Binding a nucleotidyltransferase with a minibinder

Target nucleotidyltransferase: MEAQKDFKELLELFNGHKVEYMIVGAYALAFYGVPRFTADIDIFVHPSPENAKKILSALADFGFSSLSLTIEDFQNPDSVVQLGVPPVRIDIITSITGVTWEDADKGKQEGLYGDVPVHFLGKEQYITNKRATGRKKDLADLESLGEE

Starting binder: MDDDDDDEDDEDFEEFDRLLEEAFGEVGEIARELKAEIFWVIRRKKGKLPRVIIYYGDELIFDREVDPDENPFAVLVQAMFDFLDELLKALRQ

Backbone model:
């Protein structure tokens, strides 16, 4: 499957600006061998003032130089910023259920999105997150992975 | 806060996006090019109302908090539809 152009561009910018992040959600599940087709990418970012500045710099280079996004949108573990780049959506989140940034960072895995080196939520943390969220679709994802 | 919790919003947006394609797809290439110039942001923060923001190129065309009884994606889709409709009318003149 060919990598989506906008996702690839954003991830390259995150790498170039040294943003602390990892891919979660459907693309993390796909990394562990369970393909999902989705028009959105979910990116978990370190909620800190320093990382927020890097995120804003990367988003400005990506084409979002809006005055409506500020450090407050990314510095605390309480926010979701959804960006529509038709035909796709980019979700930047500062927290996930059941897993702290520190635990996720310790367990994160290195991988590829297309030819772009990226970080993925670790498998144990993925399982913990889906169990903690506990919706029917989350439990189905765990079943697809061979976990319950 | 977990982005996976907005699956219901995704289904509403996909249905509305499908209806937008039906309404504007018959106008052809021009409508497709205009839609590609639209970017949007939805901000969600614990303890605050969601905010919907829409740009045409680098121009801000919509920026509003979403009331508690509104669906942020429905607000987004309606705002996009209204803007595209007005812009297509202006281009036709």
């Amino acid at each position: 499957m060919e990598a989506q152009k906008d996702f690839k561009e954003l991830l390259e910018l995150f790498n170039g600006h040294k943003v602390e992040y990892m891919i979660v959600g459907a693309y993390a599940l796909a990394f562990y061998g369970v393909p999902r087709f989705t028009a959105d990418i979910d990116i978990f970012v370190h909620p800190s003032p320093e990382n927020a500045k890097k995120i804003l710099s990367a988003l400005a280079d990506f084409g979002f130089s809006s005055l409506s996004l500020t450090i407050e949108d990314f510095q605390n573990p309480d926010s979701v910023v959804q960006l529509g780049v038709p035909p796709v959506r980019i979700d930047i989140i500062t927290s996930i259920t059941g897993v702290t940034w520190e635990d996720a960072d310790k367990g994160k895995q290195e991988g590829l999105y297309g030819d772009v080196p990226v970080h993925f939520l670790g498998k144990e943390q993925y399982i913990t997150n889906k169990r903690a969220t506990g919706r029917k679709k989350d439990l189905a994802d765990l079943e697809s992975l061979g976990e319950e | 806060m977990d982005d996976d919790d907005d699956d219901e919003d995704d289904e509403d947006f996909e249905e509305f996006d499908r209806l937008l394609e039906e309404a504007f797809g018959e106008v052809g290439e021009i409508a497709r090019e205009l839609k590609a110039e639209i970017f949007w942001v939805i901000r969600r923060k614990k303890g605050k109302l969601p905010r919907v923001i829409i740009y045409y190129g680098d121009e801000l065309i919509f920026d509003r908090e979403v009331d508690p009884d509104e669906n942020p994606f429905a607000v987004l889709v309606q705002a996009m539809f209204d803007f595209l409709d007005e812009l297509l009318k202006a281009l036709r003149q």

The binder's first strand pairs with the target's strand around Val80 to Gly84, flanked by target loops carrying Phe64, Ser68 and Pro86 and a helix carrying Asp73. All structures and outcomes here are model predictions, and experiments might show otherwise. Mutations are in the binder, and each variant is made from and compared with the running best, initially the starting design.

1. Does leucine in place of Asp5, with tyrosine in place of Lys46, improve binding? Prediction: No, it is roughly neutral, so the running best stays. Leu5 gives up a salt bridge to target Arg135 and only grazes target Gln82. Tyr46 keeps the backbone hydrogen bond to target Asp78 and also rests against it.

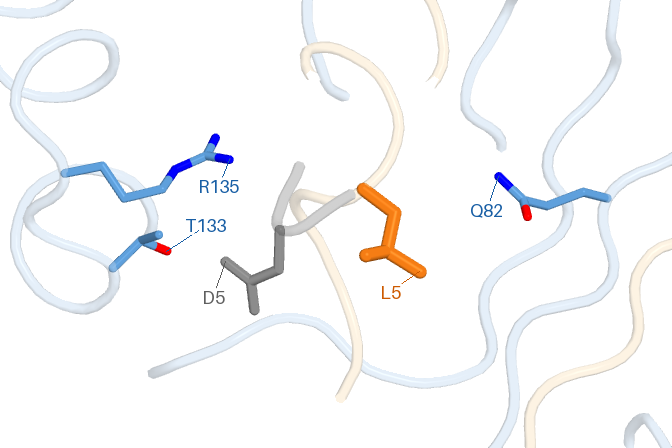
Leucine in place of Asp5 near target Gln82 and Arg135, with the old side chain gray, the new one orange and target residues blue. Each close-up shows one of several predicted models, with close polar atoms joined by dashes; a bond that most other predictions lack is treated as absent in the text.

2. Will tryptophan in place of Asp4 and phenylalanine in place of Arg43 let the binder engage more strongly? Prediction: No, about as strongly; neither is kept. Position 4 trades backbone hydrogen bonds with target Arg135 and Lys137 for nonpolar contact with Val80 and Ile93. Phe43 lies against target Leu69, Asp73 and Val81, but loses arginine's salt bridge to Asp73 and hydrogen bond to Ser68.

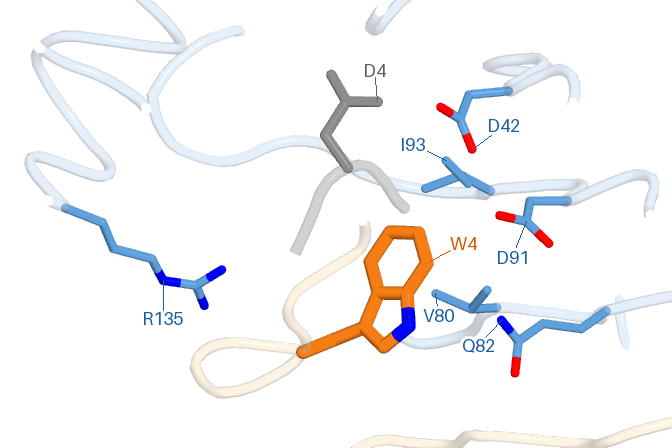
Tryptophan in place of Asp4 near target Val80 and Ile93, with the old binder overlaid on the new pose.

3. Tighter or looser binding with only phenylalanine in place of Arg43? Prediction: Looser, and it is dropped. The ring meets target Asp73, Ser79 and Val81, which apparently cannot repay the lost polar bonds. Trp4 may have offset this cost in variant 2.

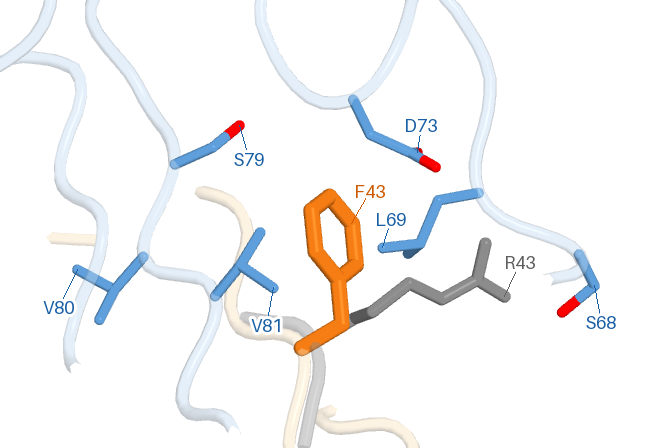
Phenylalanine in place of Arg43 near target Asp73, Ser79 and Val81.

4. Is binding diminished with lysine in place of Arg43? Prediction: No, it is enhanced, giving a new running best. Lysine preserves the salt bridge to target Asp73 and the hydrogen bond to the Ser68 backbone. The pose shifts and salt bridges to target Arg89 disappear, so the contacts leave the gain unexplained.

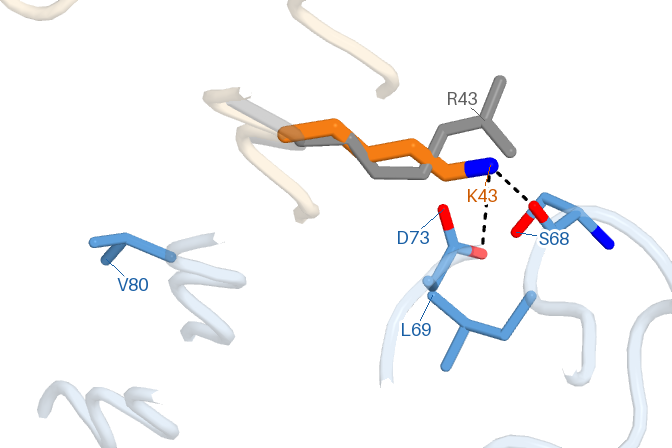
Lysine in place of Arg43 near target Ser68 and Asp73.

5. Do leucine in place of Phe24 and alanine in place of Val41 make the binder less effective? Prediction: No, more effective; both join the running best. Leu24, on the second helix, skims target Pro86 much as phenylalanine did. Position 41 moves from target Phe64 and Leu83 to Leu67, while binder Trp40 and Tyr55 gain hydrogen bonds to the target backbone. Smaller side chains may let the surfaces settle together, though neither mutation is tested alone.

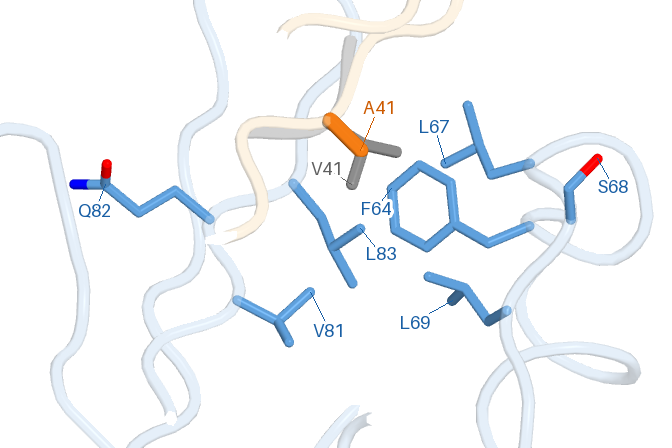
Alanine in place of Val41 near target Phe64, Leu67 and Leu83.

6. How does affinity change with aspartate in place of the binder's Phe73? Prediction: It falls, and the running best stands. Phenylalanine reached from the third helix to target Gln82 and Arg89, whereas aspartate makes no lasting contact. Binder Trp40 also loses its hold on target Pro86, suggesting that a short, charged side chain supports this region poorly.

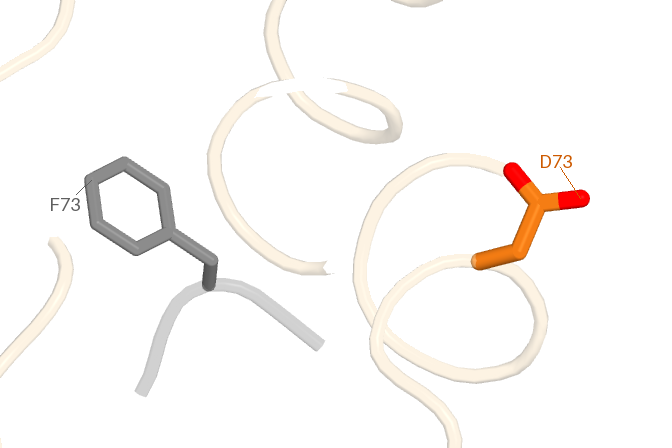
Aspartate in place of binder Phe73, with the old binder overlaid on the new pose and no target residue close enough to draw.

7. Does isoleucine in place of Glu11, with proline in place of Leu24, improve binding? Prediction: No, it makes binding worse, and both are discarded. Position 11 stays off the target, Pro24 loses the light touch on target Pro86, and the pose shifts. Proline lacks a backbone amide hydrogen and may disturb the helix.

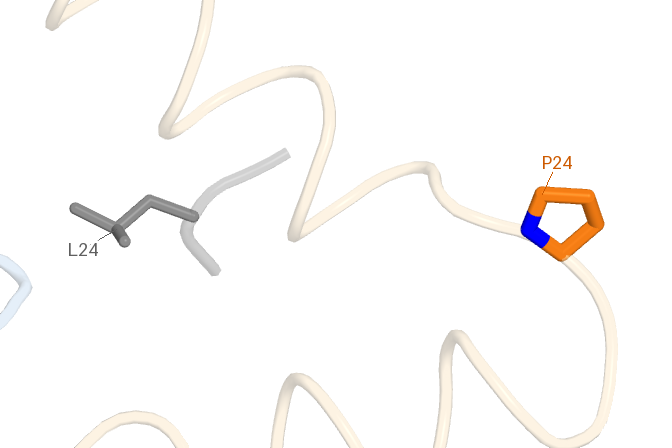
Proline in place of Leu24, with the old binder overlaid on the new pose and no target residue close enough to draw.

8. Will tyrosine in place of Trp40 and methionine in place of Phe73 let the binder engage more strongly? Prediction: Yes, more strongly; this becomes the running best. Tyr40 retains the backbone pairing with target Gly84 and contact with Gln82, Leu83 and Pro86, while its side-chain hydrogen bond moves from the Gly84 backbone to that of Val88. Met73 only brushes target Gln82 and Arg89. Binder Leu24 now reaches Arg89, and Glu11 meets target Lys136. The smaller ring may fit better, but the credit belongs to the pair.

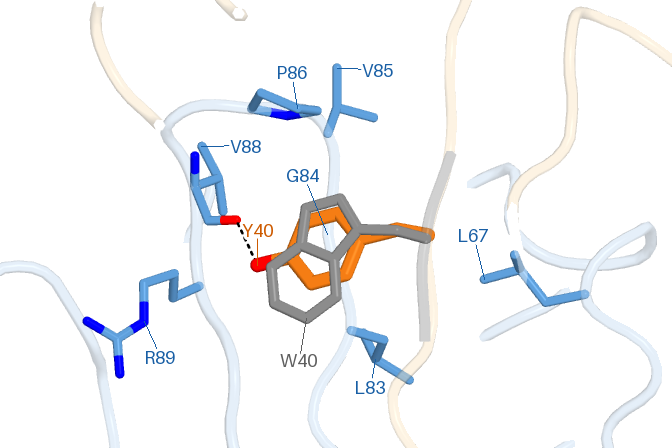
Tyrosine in place of Trp40 near target Gly84, Pro86 and Val88.

9. Tighter or looser binding with phenylalanine in place of Tyr55 and glycine in place of Asp58? Prediction: Looser, so neither is kept. Phe55, on the second strand, still covers target Ser66 and Leu67 but lacks the hydroxyl that bonded to Ser66 and Ser68. Gly58 also gives up a hydrogen bond to Ser66. This loop seems to favor polar partners.

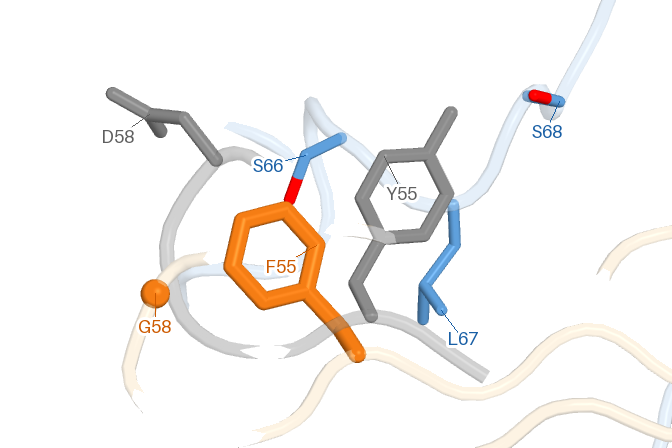
Phenylalanine in place of Tyr55 and glycine in place of Asp58 near target Ser66, Leu67 and Ser68.

10. Is binding diminished with glutamine in place of Phe39 and tyrosine in place of Arg44? Prediction: Yes, diminished; the running best stays. Gln39 gains a hydrogen bond to the target's Gly63 backbone but loses Val85, and may suit the greasy Phe64 and Leu67 less well. Tyr44 keeps the bonds to target Val80 and Gln82. The pose shifts too, so the cause is uncertain.

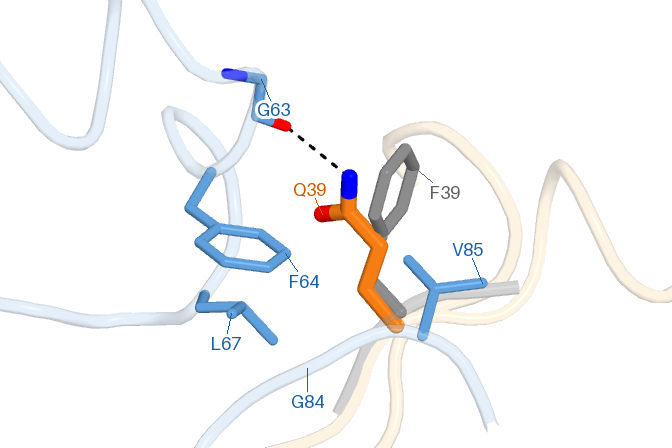
Glutamine in place of Phe39 near target Gly63, Phe64, Leu67 and Val85.

11. Do lysine in place of Asp6 and methionine in place of Lys43 make the binder less effective? Prediction: Yes, less effective, and both are dropped. Position 6 has no stable contact either way. Met43 sits against target Leu69 and Val81 without the bonds to Asp73 and Ser68, echoing variant 3 and suggesting that positive charge matters here.

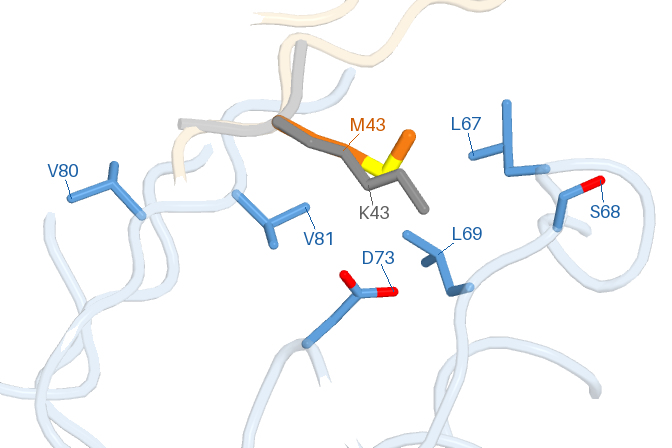
Methionine in place of Lys43 near target Leu69, Asp73 and Val81.

12. How does affinity change with tyrosine in place of Ile38 and glutamate in place of Arg44? Prediction: It falls, leaving the running best unchanged. Tyr38 touches target Pro86 as isoleucine did. Glu44 keeps its backbone pairing with target Val80 but loses the hydrogen bond to Gln82, one possible cost.

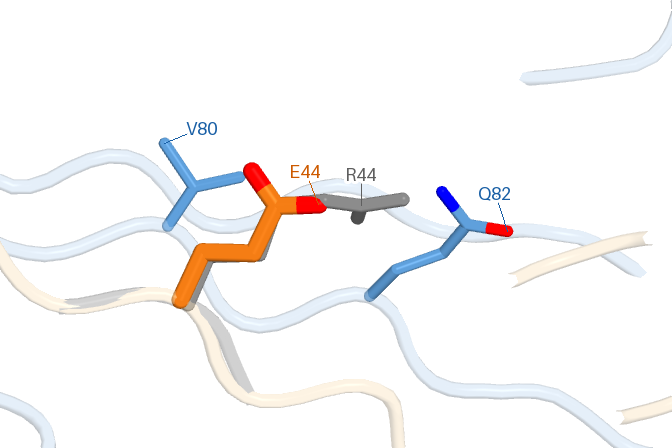
Glutamate in place of Arg44 near target Val80 and Gln82.

13. Does aspartate in place of Glu11, with methionine in place of Ile38, improve binding? Prediction: No, it makes binding worse; neither carries forward. Asp11 leaves target Lys136, and Met38 only grazes target Gly84 and Pro86. The pose shifts and binder Leu24 loses target Pro86, Pro87 and Arg89, perhaps because branched isoleucine braced this region better.

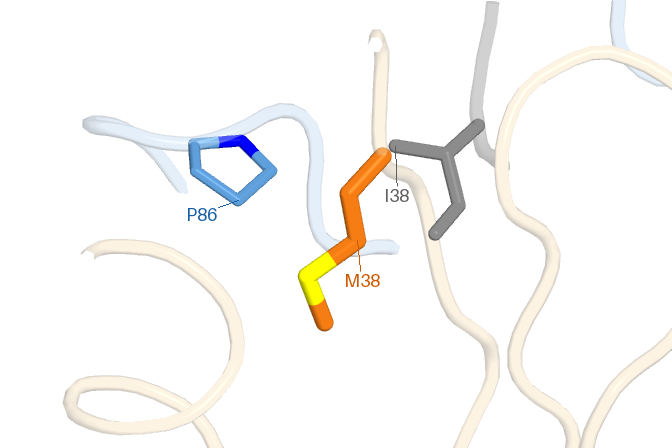
Methionine in place of Ile38 near target Pro86.

14. Will leucine in place of Ile42 and serine in place of Asp58 let the binder engage more strongly? Prediction: No, far less strongly, and both are discarded. Leu42 keeps isoleucine's contacts with target Gln82. Ser58 loses the hydrogen bond to target Ser66, and binder Leu24 leaves target Pro86 and Pro87. Leucine favors strands less than isoleucine does, but the contacts do not explain so large a drop.

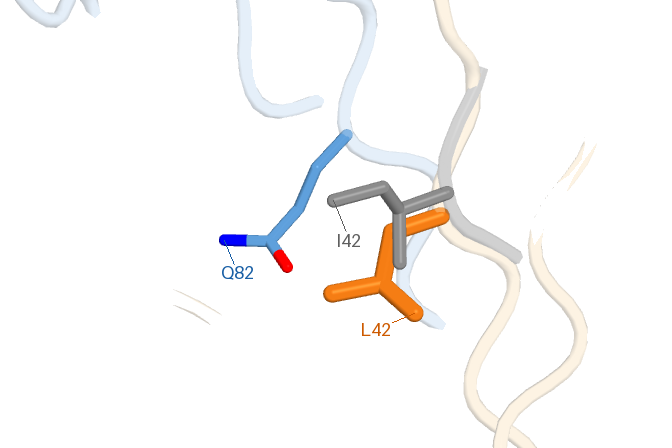
Leucine in place of Ile42 near target Gln82.

15. Tighter or looser binding with serine in place of Asp3? Prediction: Neither, really, so the running best stays. Neither residue holds onto the target. Binder Glu11 loses target Lys136 and binder Glu21 loses its salt bridge to target Arg89, suggesting that these contacts are dispensable.

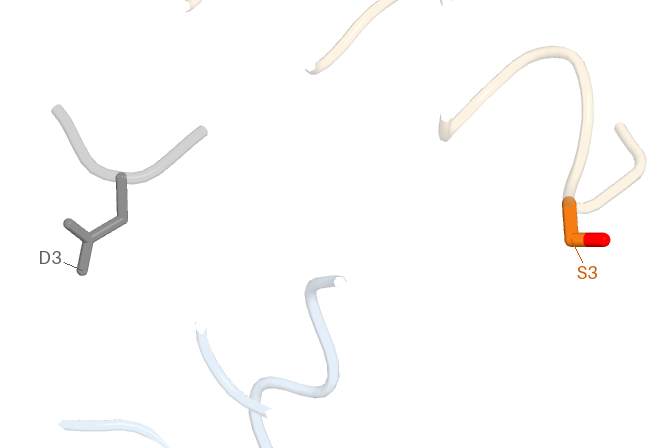
Serine in place of Asp3, with the old binder overlaid on the new pose and no target residue close enough to draw.

16. Is binding diminished with glutamine in place of Glu11 and tyrosine in place of Phe39? Prediction: No, it is about the same, and the running best stands. Gln11 leaves target Lys136. Tyr39 keeps the ring against target Phe64, Leu67 and Val85 and adds a hydrogen bond to Ser66, with no net benefit.

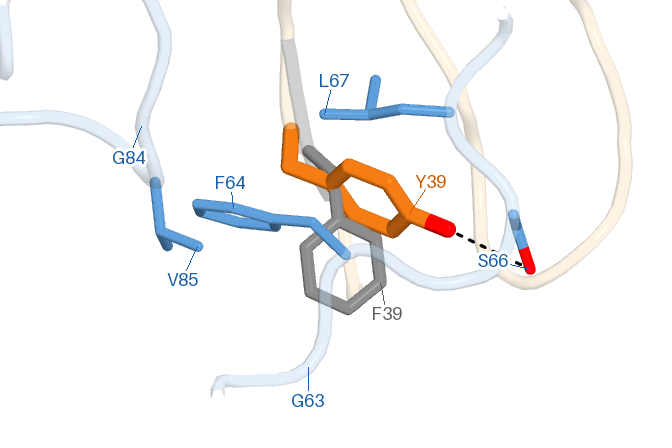
Tyrosine in place of Phe39 near target Phe64, Ser66, Leu67 and Val85.

The best design overall is variant 8, carrying Leu24, Tyr40, Ala41, Lys43 and Met73. It is predicted to bind far better than the starting design, with a confidently modelled interface.

Final binder: MDDDDDDEDDEDFEEFDRLLEEALGEVGEIARELKAEIFYAIKRKKGKLPRVIIYYGDELIFDREVDPDENPMAVLVQAMFDFLDELLKALRQ

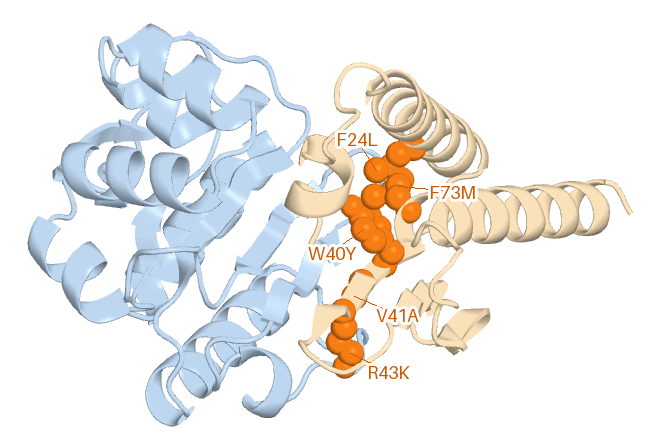
The final complex, with the target pale blue, the binder pale orange and side chains that differ from the start as orange spheres.

The predictions favor a binder whose residues 40, 42, 44 and 46 pair through their backbones with target Gly84, Gln82, Val80 and Asp78. They favor lysine at binder position 43 for target Asp73 and Ser68, and an aromatic ring at 39 for target Phe64, Leu67 and Val85. Judging from paired mutations, they also favor Tyr40, Leu24 and Ile38 around target Pro86, a small residue at 41, Ile42 and Arg44 beside target Gln82, and the hydrogen bonds of Tyr55 and Asp58 to the target's Ser66 loop. They disfavor nonpolar side chains at binder position 43, aspartate at 73 and probably proline at 24, while changes in the acidic N-terminal stretch show no clear gain.